Scientist: What is the target, and where does the antibody sit on it?

Colleague: It is the exonuclease domain of human ISG20L2, UniProt Q9H9L3. The antibody Fv is modelled against a patch of helices, loops and strand that mixes aromatic and positively charged side chains. All structures and binding effects here are computed, and only experiments could confirm them.

Scientist: The target sequence is: PRKMVAIDCEMVGTGPKGHVSSLARCSIVNYNGDVLYDEYILPPCHIVDYRTRWSGIRKQHMVNATPFKIARGQILKILTGKIVVGHAIHNDFKALQYFHPKSLTRDTSHIPPLNRKADCPENATMSLKHLTKKLLNRDIQVGKSGHSSVEDAQATMELYKLVEVEWEEHLARNPP

The starting antibody is: VH: QVQLVQSGAEVKKPGASVKVSCKASGYTFTSYFMHWVRQAPGQGLEWVGWINPHTGLEFYAQKFRGRVTMTRDTSISTAYMELSRLRSDDTAVYYCARSGWYYRDQGPRFDPWGRGTLVTVSS VL: QAVLTQPPSVSGAPGQRVTISCTGSSSDIGLLYEVHWYQQLPGTAPKLLIYDNSERPSGVPDRFSGSKSGTSASLAITGLQAEDEADYYCQSYDGSLEGWVFGGGTQLTVL

In silico complex, binder last:
């Protein structure tokens, strides 16, 4: 059986007016929620907006952060050959400048049975916080500096497990 | 409409350098990779490398490392490929082509392509 | 190095079906990553023909189809027409090389 990991990333704003999202933290957990990777990452271009209210990233986190090219190499080694679970995962892969095989990608923001369990329209894009509250009876992203991408990656894996058997069978019958 | 317009043909002597341009229009230049691909006369397609126009980060196929430099000017939505220490076997049509980063944005497929720039290296 | 292998040439008469194979040299190519196909008419730039193994861009006739099984992909052309005479290239992304790989190309001749 293929190994499965969950990923969550935090972004800062770069480019004109800080509108481009650049990777500044990445957390990866295994199936059991153990942390495989958790690093602050220095983008290769100037940070215009730390987006601290959402990212939790502050200037001091960048002082000893791993340069993007090095961090990307480390992350890709972990992801290669594995089923990767994330929430709105296209944003994470875009920030990594990385193509993961479609057949090995799971996006909890686009799994109709998961939305159904949460009493949400099957095709609606629901936030991780919303799904976690509805299906796990747990508040994540609470308050301020206590919240982390590790917690979000762990929640994402737990959500996927709720539909794993059904969804893996669906994908086997309907390959992407 | 999405277009990639390339600079005109070049004739160079061995040992010289050439710089080919590719001007993008009809889309957000900094949101997609720009690739360079070459095709020697009568031969197949050979990938040279990519540049991320937003960051300037580039990656080159091993064969070209040390001789190729990819740059861009975001103010005029133009990507550049420079190949130095030219040899006669660098004679080829050089294409630019666009790709995305994740399948929802286009994915790794190349669309569109520029029309190509013939670079001839001869004594 | 990763290699995508295509037959150098194929031929068919008008109205016939032809297939062009594309076989990867590693399990990462042709098994995990999607295969894309490009048509190159004489004297022109390549044009996207099939992407993500089997998807047709707008404007590509449904007589062109793609499939993938294991480490091998196939482009099929039915109802062969004279205008299909071109070179055909498969392409995939190789995660271990972080780069794009093209097949050697297949020259299709319409008899």
């Amino acid at each position: 059986p293929r190994k499965m990991v969950a990923i969550d990333c935090e972004m800062v704003g770069t480019g004109p007016k800080g509108h481009v999202s650049s990777l500044a933290r990445c957390s990866i957990v295994n199936y059991n929620g153990d942390v495989l990777y958790d690093e602050y990452i220095l983008p290769p271009c100037h940070i215009v907006d730390y987006r601290t209210r959402w990212s939790g990233i502050r200037k001091q986190h960048m002082v000893n952060a791993t340069p993007f090219k090095i961090a990307r190499g480390q992350i890709l080694k972990i992801l290669t050959g594995k089923i990767v679970v994330g929430h709105a995962i296209h944003n994470d892969f875009k920030a990594l400048q990385y193509f993961h095989p479609k057949s090995l990608t799971r996006d909890t923001s686009h799994i109709p049975p998961l939305n159904r369990k949460a009493d949400c329209p099957e095709n609606a894009t629901m936030s991780l916080k919303h799904l976690t509250k509805k299906l796990l009876n747990r508040d994540i992203q609470v308050g301020k500096s206590g919240h982390s991408s590790v917690e979000d990656a762990q929640a994402t894996m737990e959500l996927y497990k709720l539909v794993e058997v059904e969804w893996e069978e669906h994908l086997a019958r309907n390959p992407p | 409409q999405v277009q990639l317009v390339q600079s005109g043909a070049e004739v160079k002597k061995p040992g010289a350098s050439v710089k080919v341009s590719c001007k993008a229009s009809g889309y957000t230049f900094t949101s997609y990779f720009m690739h360079w691909v070459r095709q020697a006369p009568g031969q197949g397609l050979e990938w040279v490398g990519w540049i991320n126009p937003h960051t300037g980060l580039e990656f080159y196929a091993q064969k070209f490392r040390g001789r190729v430099t990819m740059t861009r000017d975001t103010s005029i939505s133009t990507a550049y490929m420079e190949l130095s220490r030219l040899r006669s076997d660098d004679t080829a049509v050089y294409y630019c082509a666009r790709s995305g980063w994740y399948y929802r944005d286009q994915g790794p497929r190349f669309d569109p392509w520029g029309r190509g720039t013939l670079v001839t290296v001869s004594s | 190095q990763a290699v995508l292998t295509q037959p150098p040439s194929v031929s068919g008469a008008p109205g016939q079906r032809v297939t062009i194979s594309c076989t990867g040299s590693s399990s990462d190519i042709g098994l995990l990553y999607e295969v894309h196909w490009y048509q190159q008419l004489p004297g022109t730039a390549p044009k996207l023909l099939i992407y993500d193994n089997s998807e047709r861009p707008s404007g590509v006739p449904d007589r062109f189809s793609g499939s993938k099984s294991g480490t091998s992909a196939s482009l099929a052309i039915t109802g062969l027409q004279a205008e299909d005479e071109a070179d055909y290239y498969c392409q995939s992304y190789d995660g271990s090389l972080e780069g794009w790989v093209f097949g050697g190309g297949t020259q299709l001749t319409v008899l």

Numbering is sequential along each chain, with H: for heavy, L: for light and no prefix for the target. Each variant is compared with the reference, the best design so far. Is leucine in place of H:Gly107 an improvement?

Colleague: No, it is predicted to be a large step backward. This CDR-H3 glycine only grazes Phe99, and with leucine the antibody has no reliable placement. The loop may need glycine's small size or backbone freedom.

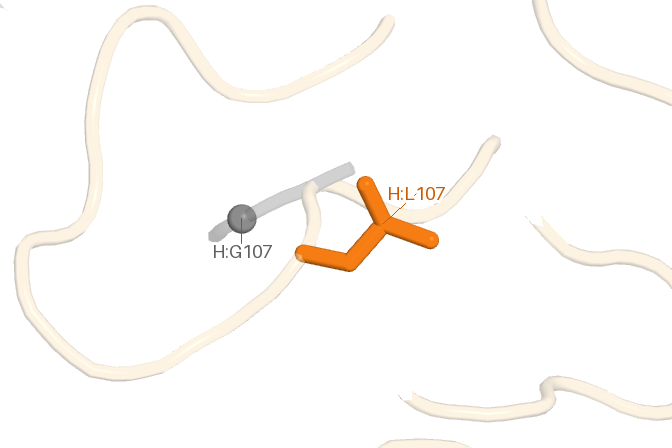
Leucine in place of H:Gly107, with the old binder overlaid on the new pose, old residue gray and new orange; target residues, otherwise blue, are too distant to appear. Dashes in these pictures mark polar contacts in a single prediction; the text goes by what most predictions agree on, which may be fewer bonds.

Scientist: Does leucine in place of H:Trp101 compromise recognition?

Colleague: Yes, predicted recognition suffers badly. The CDR-H3 tryptophan rests against Lys94, whereas leucine yields no dependable complex. Simply keeping this position hydrophobic appears insufficient.

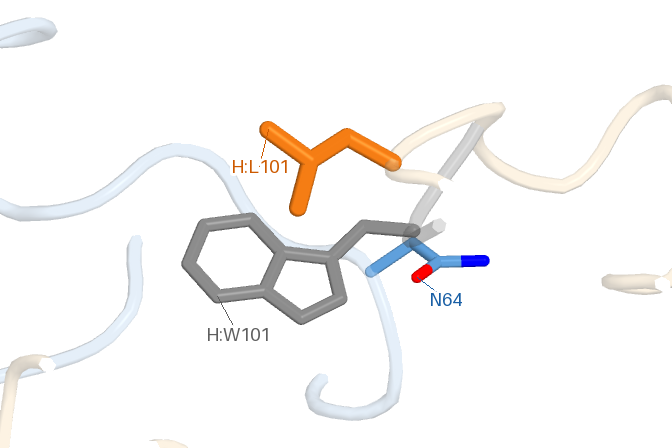
Leucine in place of H:Trp101, with the old binder overlaid on the new pose and target Asn64 drawn.

Scientist: What is your estimate for arginine in place of H:Tyr102?

Colleague: It likely impairs binding severely. The tyrosine lies against His90 and Phe93, and the arginine variant cannot be placed confidently. Losing an aromatic ring while adding positive charge near Lys94 could explain that.

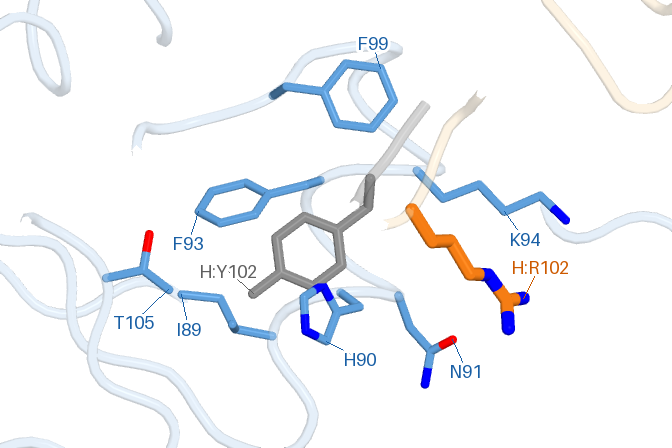
Arginine in place of H:Tyr102, with target residues including His90, Phe93 and Lys94.

Scientist: Is asparagine in place of H:Trp101 better than the reference?

Colleague: No, it is predicted to be far worse. A small polar amide replaces the ring that meets Lys94, and there is no trustworthy structure to show what it does instead. The starting antibody remains the reference.

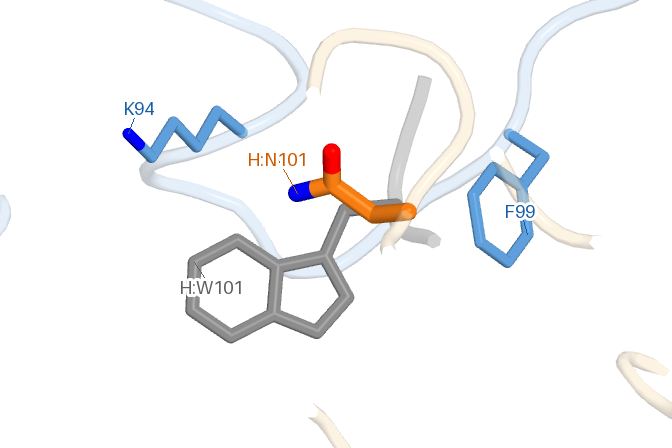
Asparagine in place of H:Trp101, with target Lys94 and Phe99.

Scientist: Does threonine in place of H:Trp101 compromise recognition?

Colleague: No, predicted recognition improves greatly, and this becomes the reference. Threonine gives up the packing against Lys94, only brushing it along with Gln97, Tyr98 and Phe99. Elsewhere, H:Glu58 gains a salt bridge to Lys69 and H:Tyr103 settles against Phe99, while packing is lost between H:Phe33 and Phe99, H:Tyr102 and His90, and H:Arg104 and His110. Since leucine and asparagine both fare poorly, being smaller or more polar than tryptophan is not enough. Threonine's short, beta-branched shape may suit the loop and let its neighbours seat better.

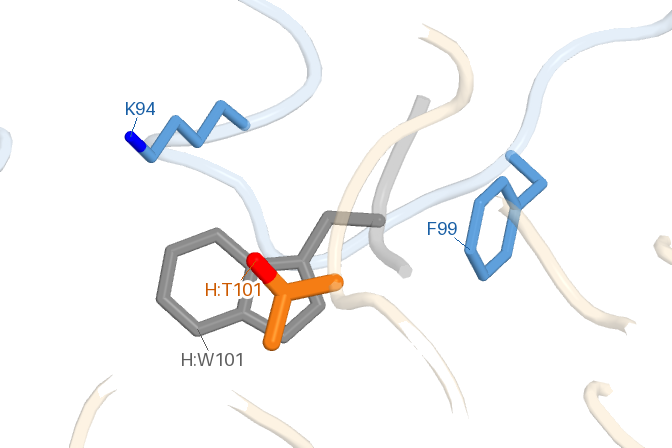
Threonine in place of H:Trp101, with target Lys94 and Phe99.

Scientist: Would valine in place of H:His54 improve, impair or maintain binding?

Colleague: It is expected to maintain it, so the reference stays. This CDR-H2 histidine hydrogen-bonds to Thr14 and lies against Val20 and Cys45, while valine just skims the latter two. H:Thr55 also loses its packing with Pro44, but H:Glu58 gains a backbone hydrogen bond to Lys69, which may compensate.

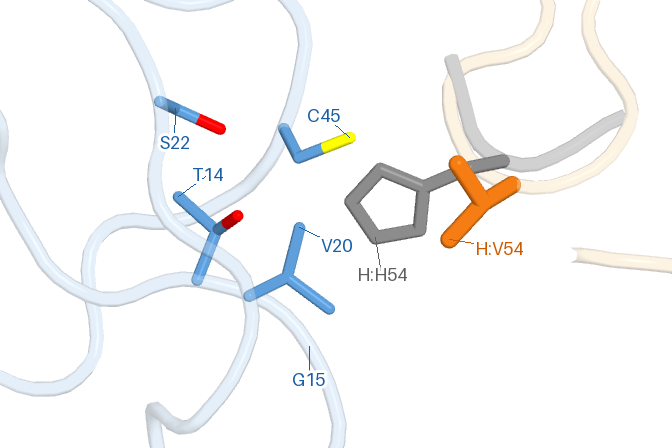
Valine in place of H:His54, with target residues including Thr14, Val20 and Cys45.

Scientist: Is histidine in place of H:Tyr102, together with tryptophan in place of H:Tyr103, an improvement?

Colleague: No, the prediction is a major setback. In the reference, H:Tyr102 leans on Lys94, while H:Tyr103 meets Phe99 and Lys102 and hydrogen-bonds to the His100 backbone. The variant has no convincing bound arrangement. Both replacements are aromatic, so ring size or a hydroxyl may matter, but their effects cannot be separated.

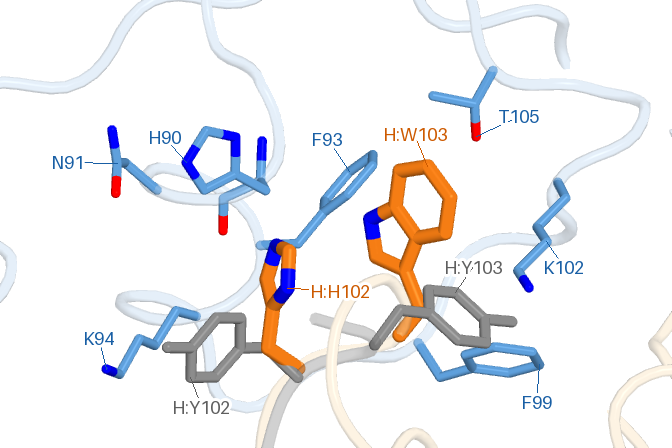
Histidine in place of H:Tyr102 and tryptophan in place of H:Tyr103, with target residues including Lys94, Phe99 and Lys102.

Scientist: Does serine in place of H:Trp50 compromise recognition?

Colleague: Yes, severely, according to the prediction. The tryptophan makes only glancing contact with Arg72 and Gln97, yet serine leaves the binding mode uncertain. Those contacts hardly explain the loss; perhaps the large ring supports the surrounding loops.

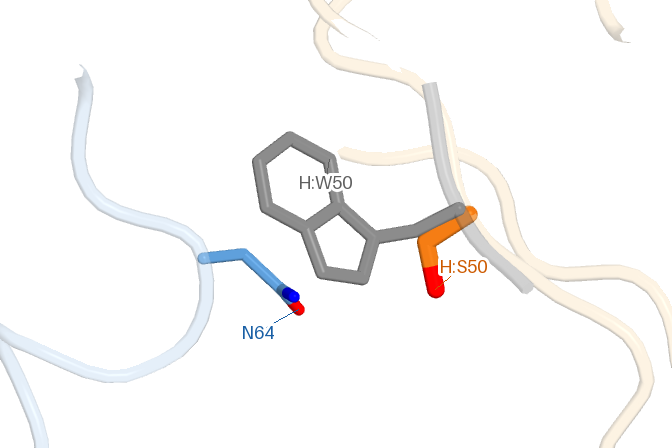
Serine in place of H:Trp50, with the old binder overlaid on the new pose and target Asn64 drawn.

Scientist: What do you expect from tyrosine in place of H:His54 plus glycine in place of L:Leu32?

Colleague: A slight improvement in predicted binding, and both mutations carry forward. Tyrosine keeps histidine's contacts with Thr14, Val20 and Cys45, and adds packing against Gly15 and a hydrogen bond to its backbone. In CDR-L1, glycine gives up leucine's packing with Pro101, merely grazing it and Ser103.

Nearby, H:Leu57 shifts from Lys69 to Pro44, and Lys69 gains packing from H:Phe59 and a backbone hydrogen bond with H:Glu58. H:Asn52 loses packing with Gln97, and L:Tyr33 its bond to the Phe99 backbone. Tyrosine's longer reach is a plausible benefit, though neither mutation is tested alone.

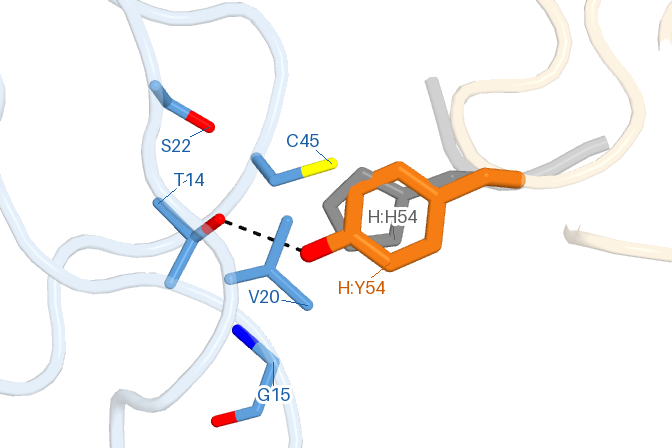
Tyrosine in place of H:His54, with target residues including Thr14, Gly15, Val20 and Cys45.

Scientist: Take tyrosine in place of H:Arg104, glutamate in place of L:Asp52 and serine in place of L:Gly95. Is that an improvement?

Colleague: Yes, a slight predicted one, making this the reference. Tyrosine still lies against His90, without arginine's hydrogen bond. Glutamate preserves the salt bridge to Lys102, and serine, like glycine, scarcely reaches Thr80. L:Gly30 loses a backbone hydrogen bond to Arg2. These contacts do not explain the gain or single out a mutation.

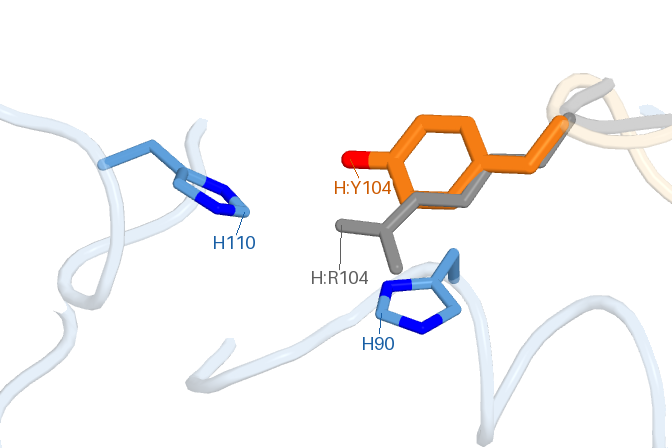
Tyrosine in place of H:Arg104, with target His90 and His110.

Scientist: Does arginine in place of L:Tyr33 compromise recognition?

Colleague: Yes, modelled recognition is worse. Arginine retains the hydrogen bond to Tyr98 and the contact with Pro101, and adds a bond to the Phe99 backbone, but loses the ring's packing against Tyr98. H:Phe33 also stops packing with Phe99, and H:Tyr103 loses its bond to the His100 backbone. The new bond apparently cannot repay those losses.

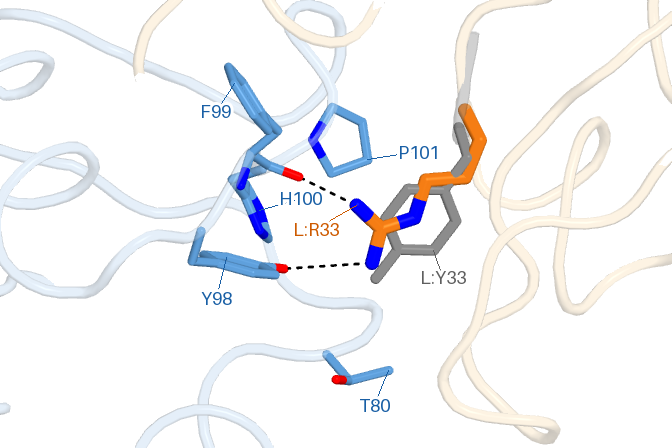
Arginine in place of L:Tyr33, with target residues including Tyr98, Phe99 and Pro101.

Scientist: How would asparagine in place of L:Leu31 affect binding?

Colleague: It likely maintains it, and the reference keeps leucine. Packing against Gly81 is exchanged for a hydrogen bond to Arg2, which also bonds with the L:Gly30 backbone. H:Asn52 settles against Gln97 and L:Ser95 against Thr80, while H:Phe33 loses its Phe99 packing. This position seems to accept either a polar or a hydrophobic contact.

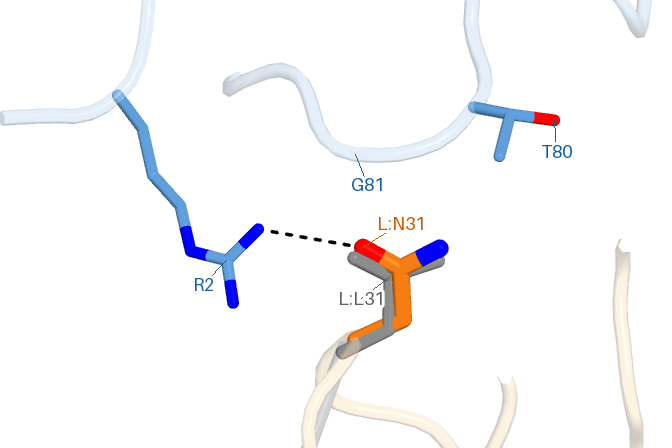
Asparagine in place of L:Leu31, with target Arg2, Thr80 and Gly81.

Scientist: Is arginine in place of H:Tyr104, with lysine in place of L:Leu31, an improvement?

Colleague: No, it is a large step backward in the prediction. The reference residues rest against His90 and Gly81 respectively, and the variant finds no reliable fit. Added positive charge may be unwelcome on this basic surface, although earlier references accommodate H:Arg104.

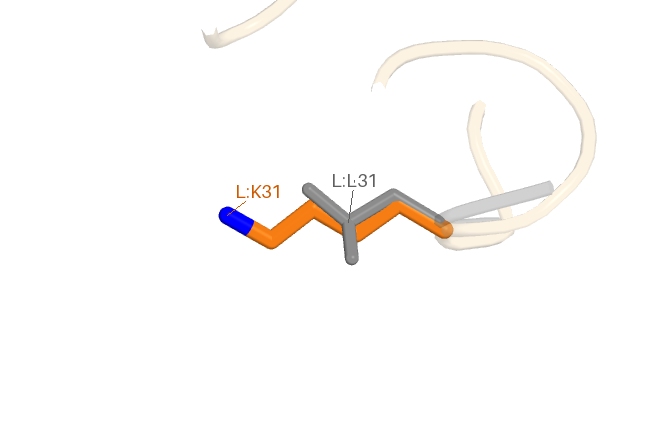
Lysine in place of L:Leu31, with the old binder overlaid on the new pose and no target residue near enough to draw.

Scientist: Do aspartate in place of H:Tyr54 and valine in place of H:Pro108 compromise recognition?

Colleague: Yes, computed recognition falls sharply. Aspartate keeps only the Val20 contact, losing Thr14, Gly15 and Cys45, while valine meets Phe99 as proline does. H:Phe59 loses packing with Lys69 and Arg72, and H:Leu57 moves from Pro44 to Lys69, though H:Asn52 gains packing with Gln97 and H:Tyr103 with Pro101. Valine's earlier tolerance at H:54 suggests that lost contacts are not the whole story. Aspartate's charge or the loss of proline's rigidity could contribute.

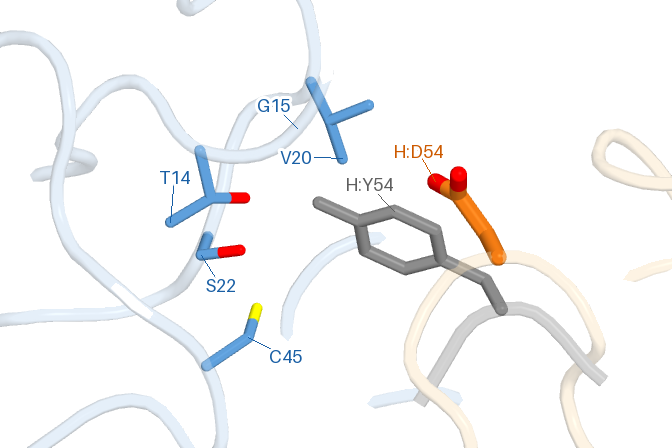
Aspartate in place of H:Tyr54, with target residues including Thr14, Gly15, Val20 and Cys45.

Scientist: What is your estimate for arginine in place of H:Tyr104 with leucine in place of L:Glu34?

Colleague: The pair likely impairs binding greatly. In the reference, the tyrosine meets His90, and the glutamate lies against Lys102 and hydrogen-bonds to its backbone. No credible complex emerges for the variant. Leucine's side chain cannot hydrogen-bond, and both mutations make the antibody more positive, so either could be responsible.

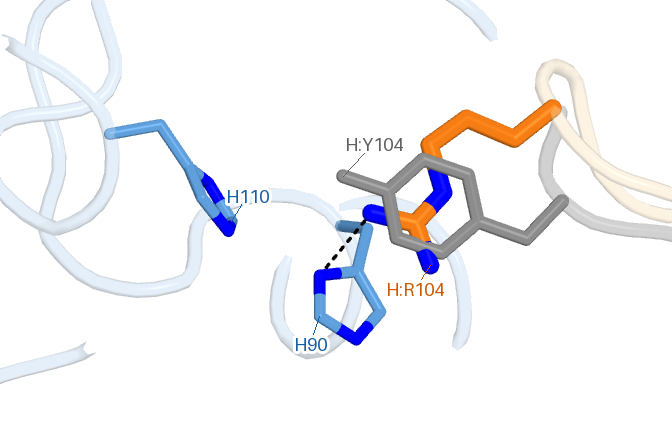
Arginine in place of H:Tyr104, with target His90 and His110.

Scientist: Which design is best overall?

Colleague: The one carrying H:Tyr54, H:Thr101, H:Tyr104, L:Gly32, L:Glu52 and L:Ser95. It is predicted to bind far better than the start, with a confidently modelled interface. Its sequence is: VH: QVQLVQSGAEVKKPGASVKVSCKASGYTFTSYFMHWVRQAPGQGLEWVGWINPYTGLEFYAQKFRGRVTMTRDTSISTAYMELSRLRSDDTAVYYCARSGTYYYDQGPRFDPWGRGTLVTVSS VL: QAVLTQPPSVSGAPGQRVTISCTGSSSDIGLGYEVHWYQQLPGTAPKLLIYENSERPSGVPDRFSGSKSGTSASLAITGLQAEDEADYYCQSYDSSLEGWVFGGGTQLTVL

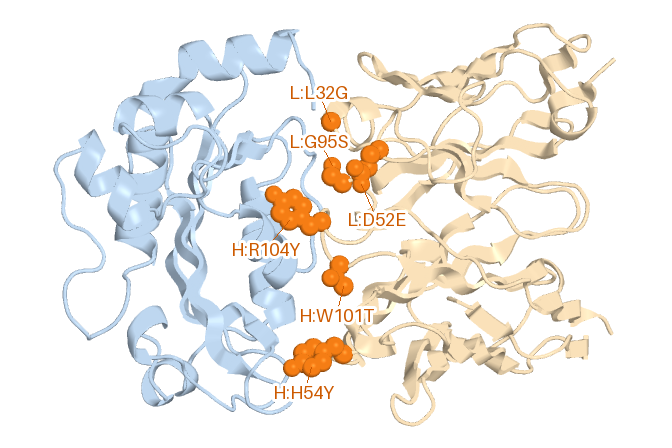
The final complex, with the target pale blue, the antibody pale orange and side chains that differ from the start as orange spheres.

Scientist: So what does this target want from a binder?

Colleague: The predictions favor rings around the target stretch from Gln97 to Lys102. H:Phe33, H:Tyr103, H:Pro108 and L:Trp100 surround Phe99, H:Trp50 meets Gln97, and L:Tyr33 covers Tyr98 and Pro101. Beside them, H:Tyr102 and H:Tyr104 lie against His90. Acidic residues answer the lysines, with H:Glu58 at Lys69, and L:Glu34 and L:Glu52 at Lys102.

The clearest single gain comes from threonine at H:101, where tryptophan, leucine and asparagine all do much worse. H:54 allows more choice, with tyrosine reaching Thr14 and Gly15, and L:31 accepts leucine or asparagine. The predictions argue against enlarging H:Gly107 to leucine, shrinking H:Trp50 to serine, or trading interface tyrosines for arginine on a surface already rich in positive charge.